Student: The target is a MoaD/ThiS family protein from Candidatus Lokiarchaeota: MKQVAELLETGIYETFTPEKTMTVKDLLAELKLEGKYFGILVNGKKADESTKISPEDSIVILPHIAGGI

The starting design is a 94-residue minibinder: SDAEVVLDFMFLTVAILMGLSTEETYEEFYNYLIKKIGKDPDGIKILNLIEELYKSGDVKKVISKLKKMKSKSKLIRVMKKQFLKILKFHLKNQ

Here is the predicted structure of the unmutated complex.
Amino acid sequence: MKQVAELLETGIYETFTPEKTMTVKDLLAELKLEGKYFGILVNGKKADESTKISPEDSIVILPHIAGGI
Amino acid sequence: SDAEVVLDFMFLTVAILMGLSTEETYEEFYNYLIKKIGKDPDGIKILNLIEELYKSGDVKKVISKLKKMKSKSKLIRVMKKQFLKILKFHLKNQ
Repeated sequence: MKQVAELLETGIYETFTPEKTMTVKDLLAELKLEGKYFGILVNGKKADESTKISPEDSIVILPHIAGGI
Repeated sequence: SDAEVVLDFMFLTVAILMGLSTEETYEEFYNYLIKKIGKDPDGIKILNLIEELYKSGDVKKVISKLKKMKSKSKLIRVMKKQFLKILKFHLKNQ
């Protein structure tokens, strides 16, 4: 799988649009990502796994790069 | 932690490049970062560069200046590396 897994290897961010209202945790589960390895922006603001998101939101996922996690 | 500092810096970088930053959100990220790295002169240098990116939007100029920056701080060197990677990725994918 080249999509999101390669974010960890390249340090490249990716944008996403959820299909419906859900939580960040739900989105990460759909993408098969473990939340401890990724950070989330919702509309330019740092978010946690409980943050609700909808199709209107701008979602950015960044891998944790520093390795201390 | 150092990992959180790097992540927040990357968040700010990407938010700026994608046009998602507001004055409020920029200041929130900046204030956190200045508290963590503002006592290091190299920390001030890299924060000045991200502020230049925010105010000018001139990605190529920031890359040029950033490439010349050196630091004995491992944290700042990691921040520089990730900043360059994100900026170059943005230019390639415009």

How does it sit?

Tutor: All the structures and binding effects here are predicted from modelled interfaces, with nothing measured. The binder's first helix lies across the target's strands. Its Phe11 rests against target Gly39, Ile40, Leu41, Lys46 and Leu62, and its Asp8 forms a salt bridge with that lysine. Binder Leu7 and Met10 meet the target's stretch from Leu62 to Ile65, while Val14 touches target Tyr13 and Val60. The fifth helix covers target Gly11 through Tyr13.

Student: Does Ala3Leu/Glu28Arg in the binder sacrifice binding strength?

Tutor: Yes, predicted strength falls, so the starting design stays. Ala3, in the first helix, only grazes target Ala66 and Ile69, and Glu28, in the second, grazes target Lys45. The variant cannot be placed reliably on the target, so contacts don't explain the loss.

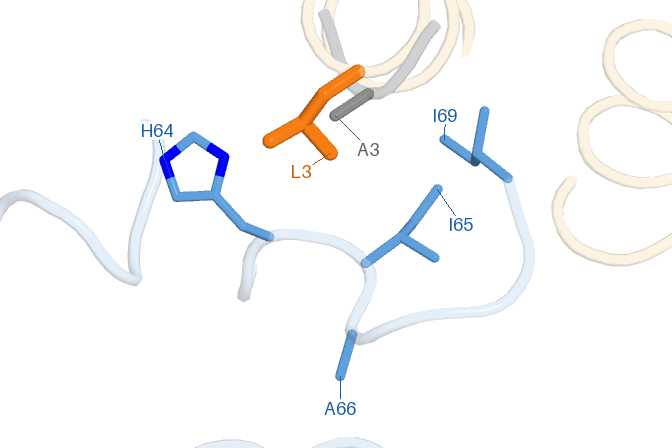
Ala3Leu near target Ala66 and Ile69, with the old side chain gray, the new one orange and target residues blue. Here and below, any dashes link polar atoms that lie close in one sampled model; the description keeps to bonds found in a majority of the models.

Student: Does the Phe11Leu/Met18Glu variant hold on more tightly?

Tutor: Seemingly yes, by a large predicted margin, making it the best design so far. Leu11 keeps the ring's contacts except target Ile40. Farther along the first helix, Glu18 touches target Thr15 as methionine does, and adds packing and a hydrogen bond with target Tyr13. A carboxylate suits a tyrosine hydroxyl, and the smaller leucine may let the helix settle, but the swaps share the credit.

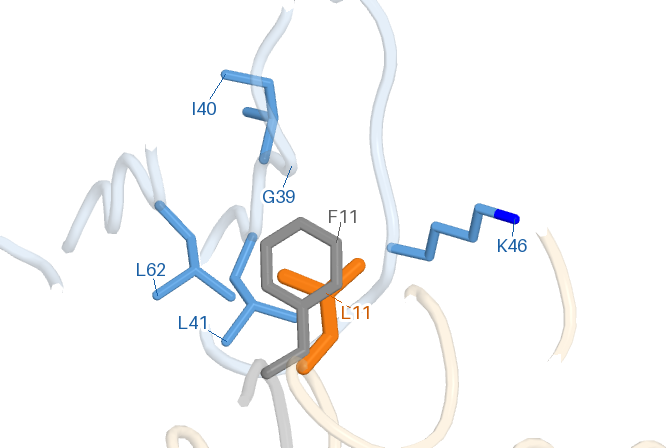
Phe11Leu among target Gly39, Ile40, Leu41, Lys46 and Leu62.

Student: Before I put Met10Arg/Lys39Gly on the order sheet, does it hurt binding?

Tutor: No, it is predicted to help, and both swaps carry forward. Arg10 keeps methionine's packing against target Leu62 and Ile65 and adds a hydrogen bond to the backbone of target Pro63. Its greasy stem and polar tip can do both jobs. Binder position 39, in a loop, has no lasting target contact either way, so arginine is the likelier cause.

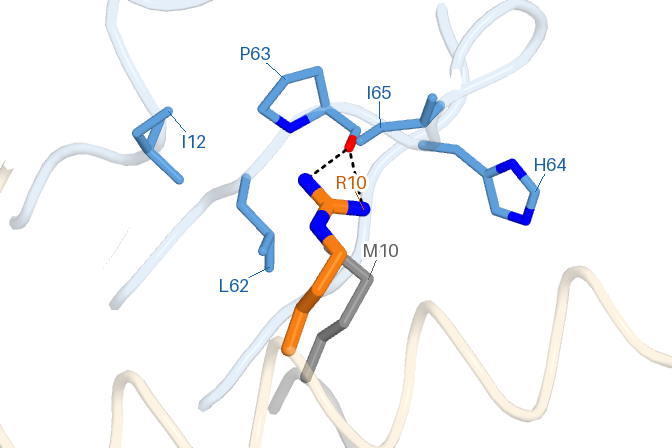
Met10Arg beside target Leu62, Pro63 and Ile65.

Student: Does Asp8Glu/Arg10Met sacrifice strength?

Tutor: Yes, a great deal is predicted to go, compared with the best design so far. Glu8 keeps the salt bridge to target Lys46, but Met10 loses target Pro63 and Ile65. Binder Thr25 also leaves target Gly44 and Lys45, suggesting a shift in seating.

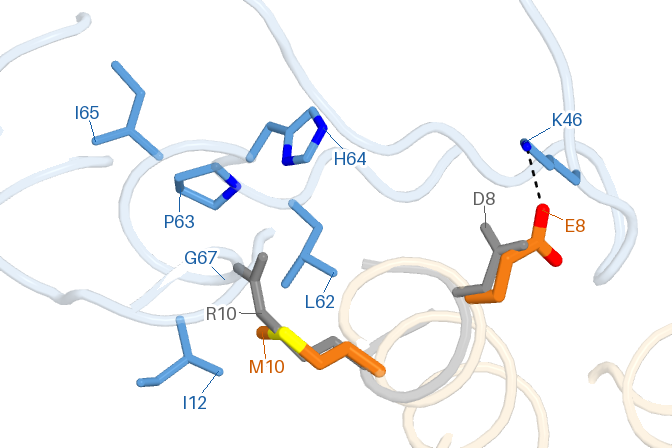
Asp8Glu/Arg10Met with target Lys46, Leu62, Pro63 and Ile65.

Student: Does Leu7Phe/Phe29Gly grip more tightly?

Tutor: Seemingly not; its modelled grip loosens sharply. Phe7 keeps target Gly39 and adds Leu62 and His64. In the binder's second helix, however, Gly29 gives up the ring's packing against target Leu41 and Lys46. Glycine probably leaves a gap and may destabilize that helix, though Phe7 could also contribute.

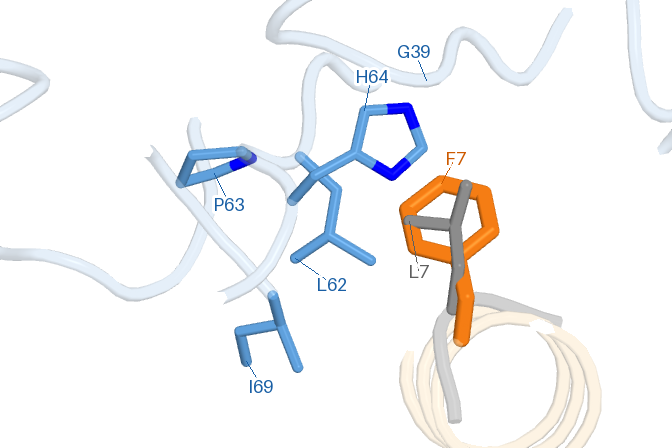
Leu7Phe near target Gly39, Leu62 and His64.

Student: Before I order Asp2Met/Arg10Leu/Phe89Trp/His90Met, does it hurt binding?

Tutor: Yes, predicted binding suffers badly. Leu10 retains target Leu62 but loses Ile65 and the Pro63 bond, which its side chain cannot form. Near the binder's start, Met2 loses a faint touch on target Ile69. In the fifth helix, Trp89 still meets target Ile12 and Tyr13, and Met90 still grazes that tyrosine. Position 10 is the main suspect.

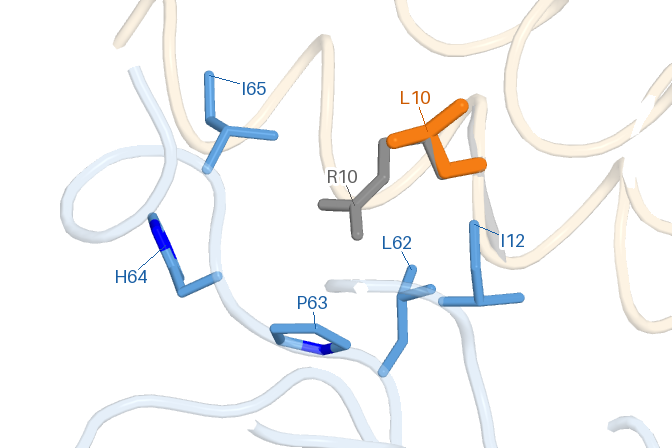
Arg10Leu beside target Leu62, Pro63 and Ile65.

Student: Does Arg10Val/Thr25His cost strength?

Tutor: Yes, the computed loss is large. Of arginine's partners, short, branched valine reaches only target Leu62. In the second helix, His25 keeps threonine's contact with target Lys45 but loses Gly44. Either swap could matter.

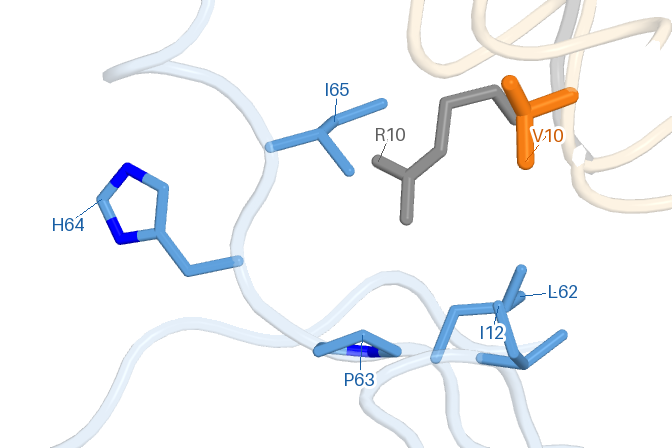
Arg10Val beside target Leu62, Pro63 and Ile65.

Student: Does Asp8Glu/Arg10His hold on more tightly?

Tutor: Seemingly not; its predicted hold is much looser. The salt bridge to target Lys46 survives, but His10 touches only target Leu62, and binder Thr25 again loses its contacts. Histidine can donate hydrogen bonds, yet apparently lacks the reach for target Pro63.

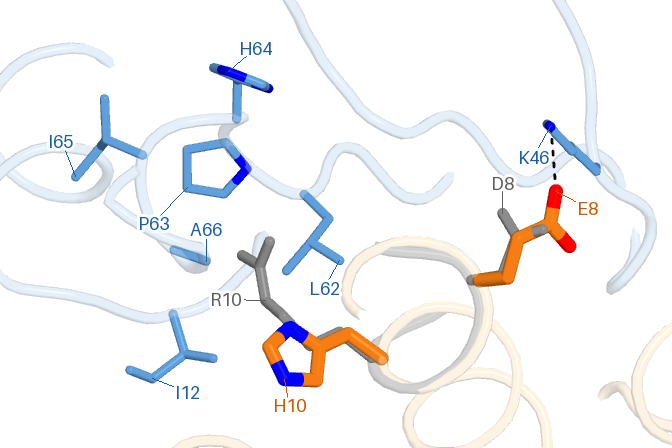
Asp8Glu/Arg10His with target Lys46, Leu62, Pro63 and Ile65.

Student: Before Leu11Phe/Glu18Met goes on the order sheet, does it hurt?

Tutor: Yes, expected binding suffers greatly. These are the starting residues restored. Phe11 regains target Ile40, but Met18 loses target Thr15 and the hydrogen bond to Tyr13, while still leaning on that ring. Binder Leu7 also leaves target Gly39. This supports the Leu11 and Glu18 pair without separating their effects.

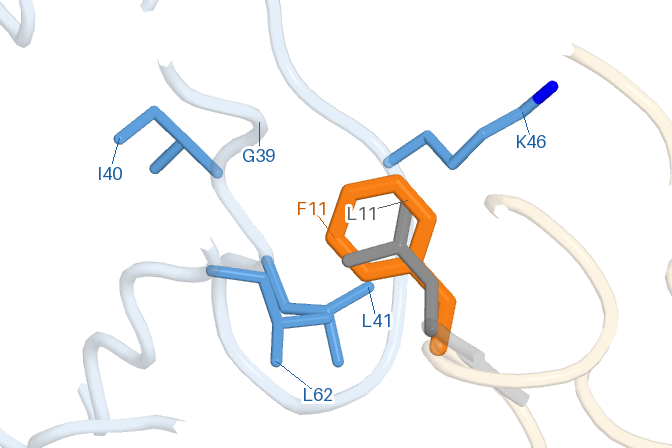
Leu11Phe among target Gly39, Ile40, Leu41, Lys46 and Leu62.

Student: Does Leu11Val/Leu20His/Lys74Trp/Ile86Tyr sacrifice strength?

Tutor: Yes, heavily in the prediction, and no trustworthy bound arrangement emerges. Before the swaps, loop residue Leu20 meets target Ser58, while in the fifth helix Ile86 brushes target Ile12 and Tyr13 and Lys74 has no stable partner. Valine may underfill Leu11's central site, but there are no new contacts to check that against.

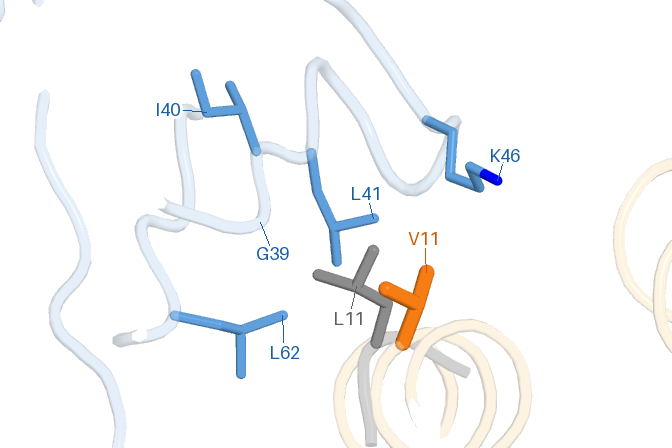
Leu11Val with target Gly39, Leu41, Lys46 and Leu62.

Student: Does Arg10Met/Lys74Gln grip more tightly?

Tutor: Seemingly not; the modelled grip loosens. Met10 keeps target Leu62 and picks up Gly67, but loses Ile65 and the Pro63 bond. Binder position 74 makes no lasting target contact in either form, which again points toward the arginine.

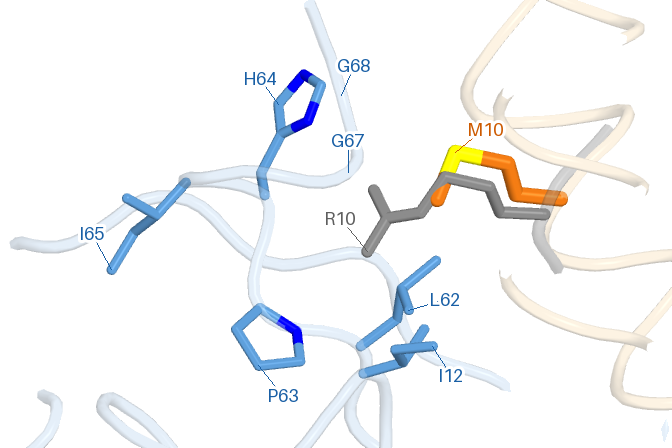
Arg10Met beside target Leu62, Pro63, Ile65 and Gly67.

Student: Before I order Leu7Met/Leu12Met/Lys55Glu/Ile86Leu, does it hurt binding?

Tutor: No, it helps in the prediction, and this becomes the best design so far. Flexible Met7 spreads from target Gly39 to Leu62 and His64, and Leu86 rests against target Tyr13, which isoleucine only brushes. Positions 12 and 55, in the first and third helices, remain without stable target contacts. Binder Asp2, Val14 and Ala15 gain target Ile69, Leu41 and Gly44, respectively. The fit seems closer, though no single swap can claim it.

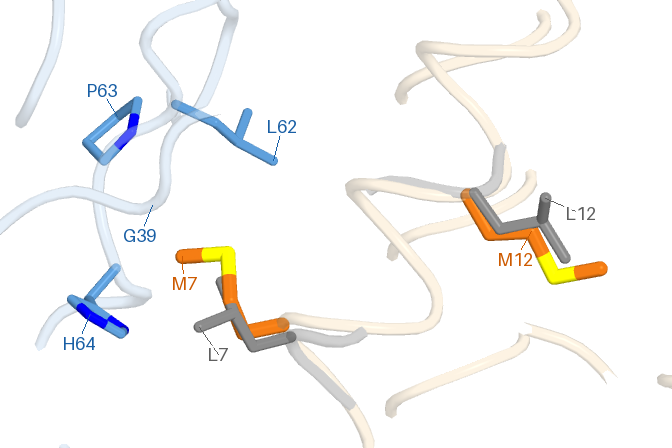
Leu7Met/Leu12Met with target Gly39, Leu62 and His64.

Student: Does Leu11Phe/Ala15Met sacrifice strength?

Tutor: Yes, predicted strength drops steeply. Phe11 has the same partners as leucine, and Met15, a helical turn away, adds target Leu41 to Gly44. But binder Met7, Asp8 and Val14 lose packing against target Gly39, Lys46 and Leu41, respectively. The added bulk may prop the helix away.

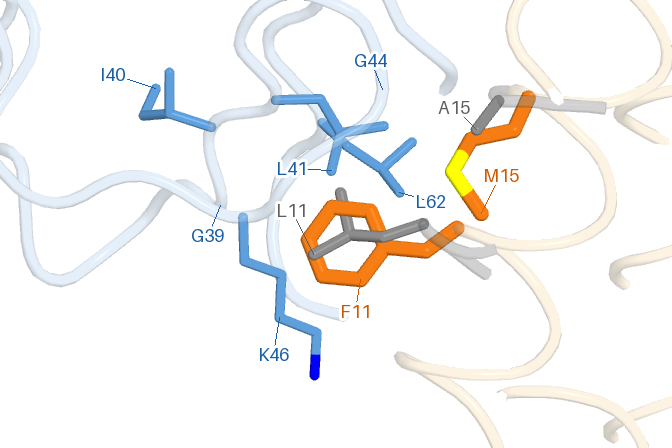
Leu11Phe/Ala15Met among target Gly39, Leu41, Gly44, Lys46 and Leu62.

Student: Does Ala15Arg/Glu18Asp hold on more tightly?

Tutor: Seemingly not; its computed hold is far weaker. Arg15 adds a hydrogen bond to the backbone of target Gly44, but Asp18 loses the one to target Tyr13, probably because it is shorter than glutamate. Binder Met7, Asp8 and Val14 lose the same packing as in the previous variant, so crowding at position 15 may contribute too.

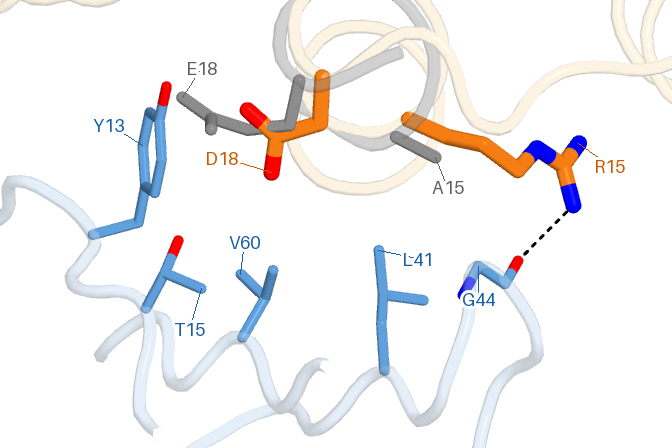
Ala15Arg/Glu18Asp with target Tyr13, Thr15, Leu41 and Gly44.

Student: Before I put down Arg10Met/Phe89His, does it hurt binding?

Tutor: Yes, predicted binding suffers. His89 keeps the ring contacts with target Ile12 and Tyr13. Met10 keeps target Leu62 and Ile65 this time but lacks the Pro63 bond, hinting that packing alone cannot replace arginine. Binder Lys85 also loses a hydrogen bond to the backbone of target Thr10.

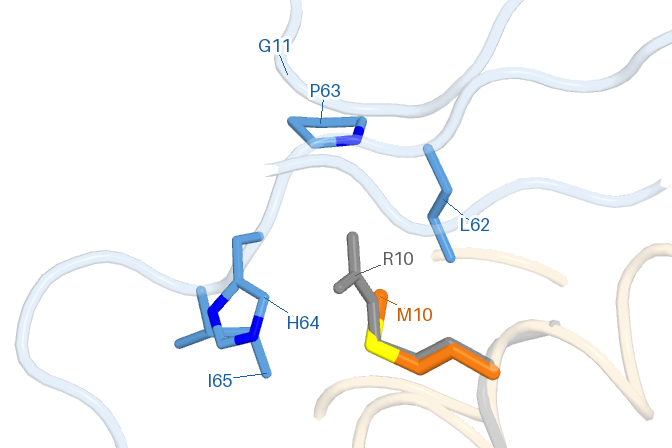
Arg10Met beside target Leu62, Pro63 and Ile65.

Student: Does Arg10Met/Leu20Gln give up strength?

Tutor: Yes, it is predicted to be weaker. Where leucine simply touches target Ser58, Gln20 hydrogen bonds to it and to the Gly44 backbone, and lies against target Asn43. That polar patch looks suitable for an amide, but any benefit seems outweighed as the bonds to target Pro63 and Thr10 disappear.

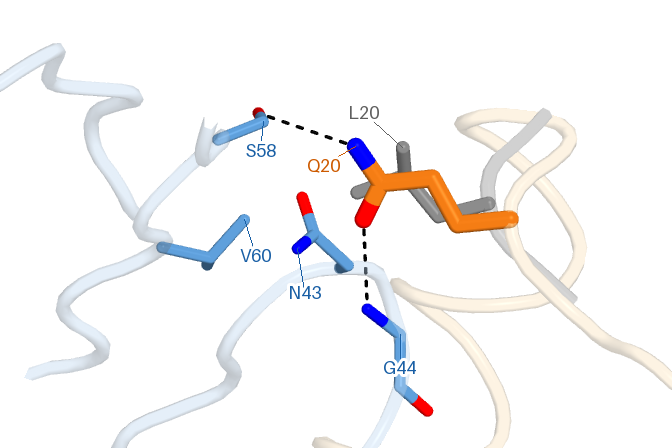
Leu20Gln near target Asn43, Gly44 and Ser58.

Student: Does Arg10Met/Phe29Gln grip more tightly?

Tutor: Seemingly not; the predicted grip loosens greatly. The bonds to target Pro63 and Thr10 go again, and Gln29 loses the ring's packing against target Leu41 and Lys46. The drop exceeds those of the previous two variants, which also carry Met10, suggesting that Phe29 matters in its own right.

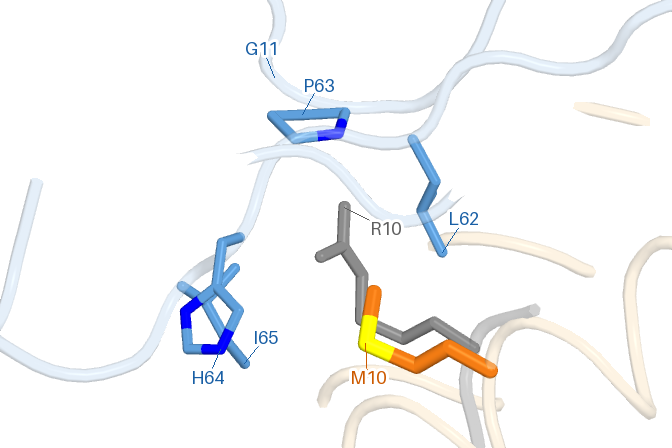
Arg10Met with target Leu62, Pro63, His64 and Ile65.

Student: Which design comes out best overall?

Tutor: The one carrying Leu7Met/Met10Arg/Phe11Leu/Leu12Met/Met18Glu/Lys39Gly/Lys55Glu/Ile86Leu. It is predicted to bind far better than the start, with a confidently modelled interface: SDAEVVMDFRLMTVAILEGLSTEETYEEFYNYLIKKIGGDPDGIKILNLIEELYESGDVKKVISKLKKMKSKSKLIRVMKKQFLKLLKFHLKNQ

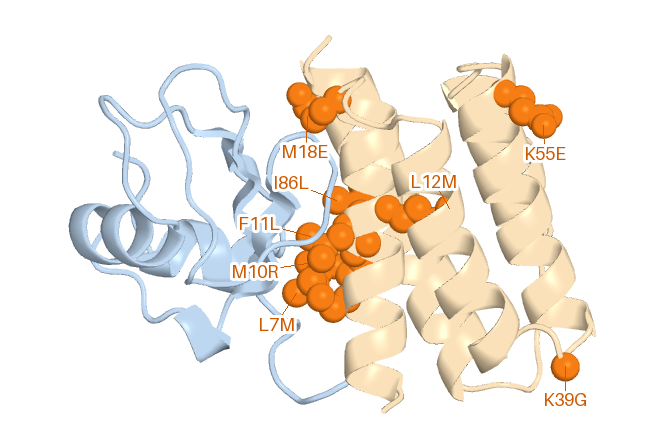
The final complex, with the target pale blue, the binder pale orange and side chains that differ from the start as orange spheres.

Student: So what does this target want from a binder?

Tutor: The predictions favor a helix with moderately sized hydrophobic side chains, Met7, Leu11 and Val14, over target Gly39, Leu41 and Leu62, and a small Ala15 against target Gly44. Long polar side chains flank that core: Arg10 reaches the backbone of target Pro63, and Glu18 reaches target Tyr13. Binder Asp8 pairs with target Lys46. From the neighboring helices, Phe29 covers target Leu41 and Lys46, while Leu86 and Phe89 cover target Tyr13.

The swaps all come in groups, so each position's role is an inference. Still, the predictions disfavor variants that replace Arg10, shorten Glu18 or remove its charge, add bulk at 11 or 15, or strip the ring from 29. New contacts elsewhere do not appear to repay those losses.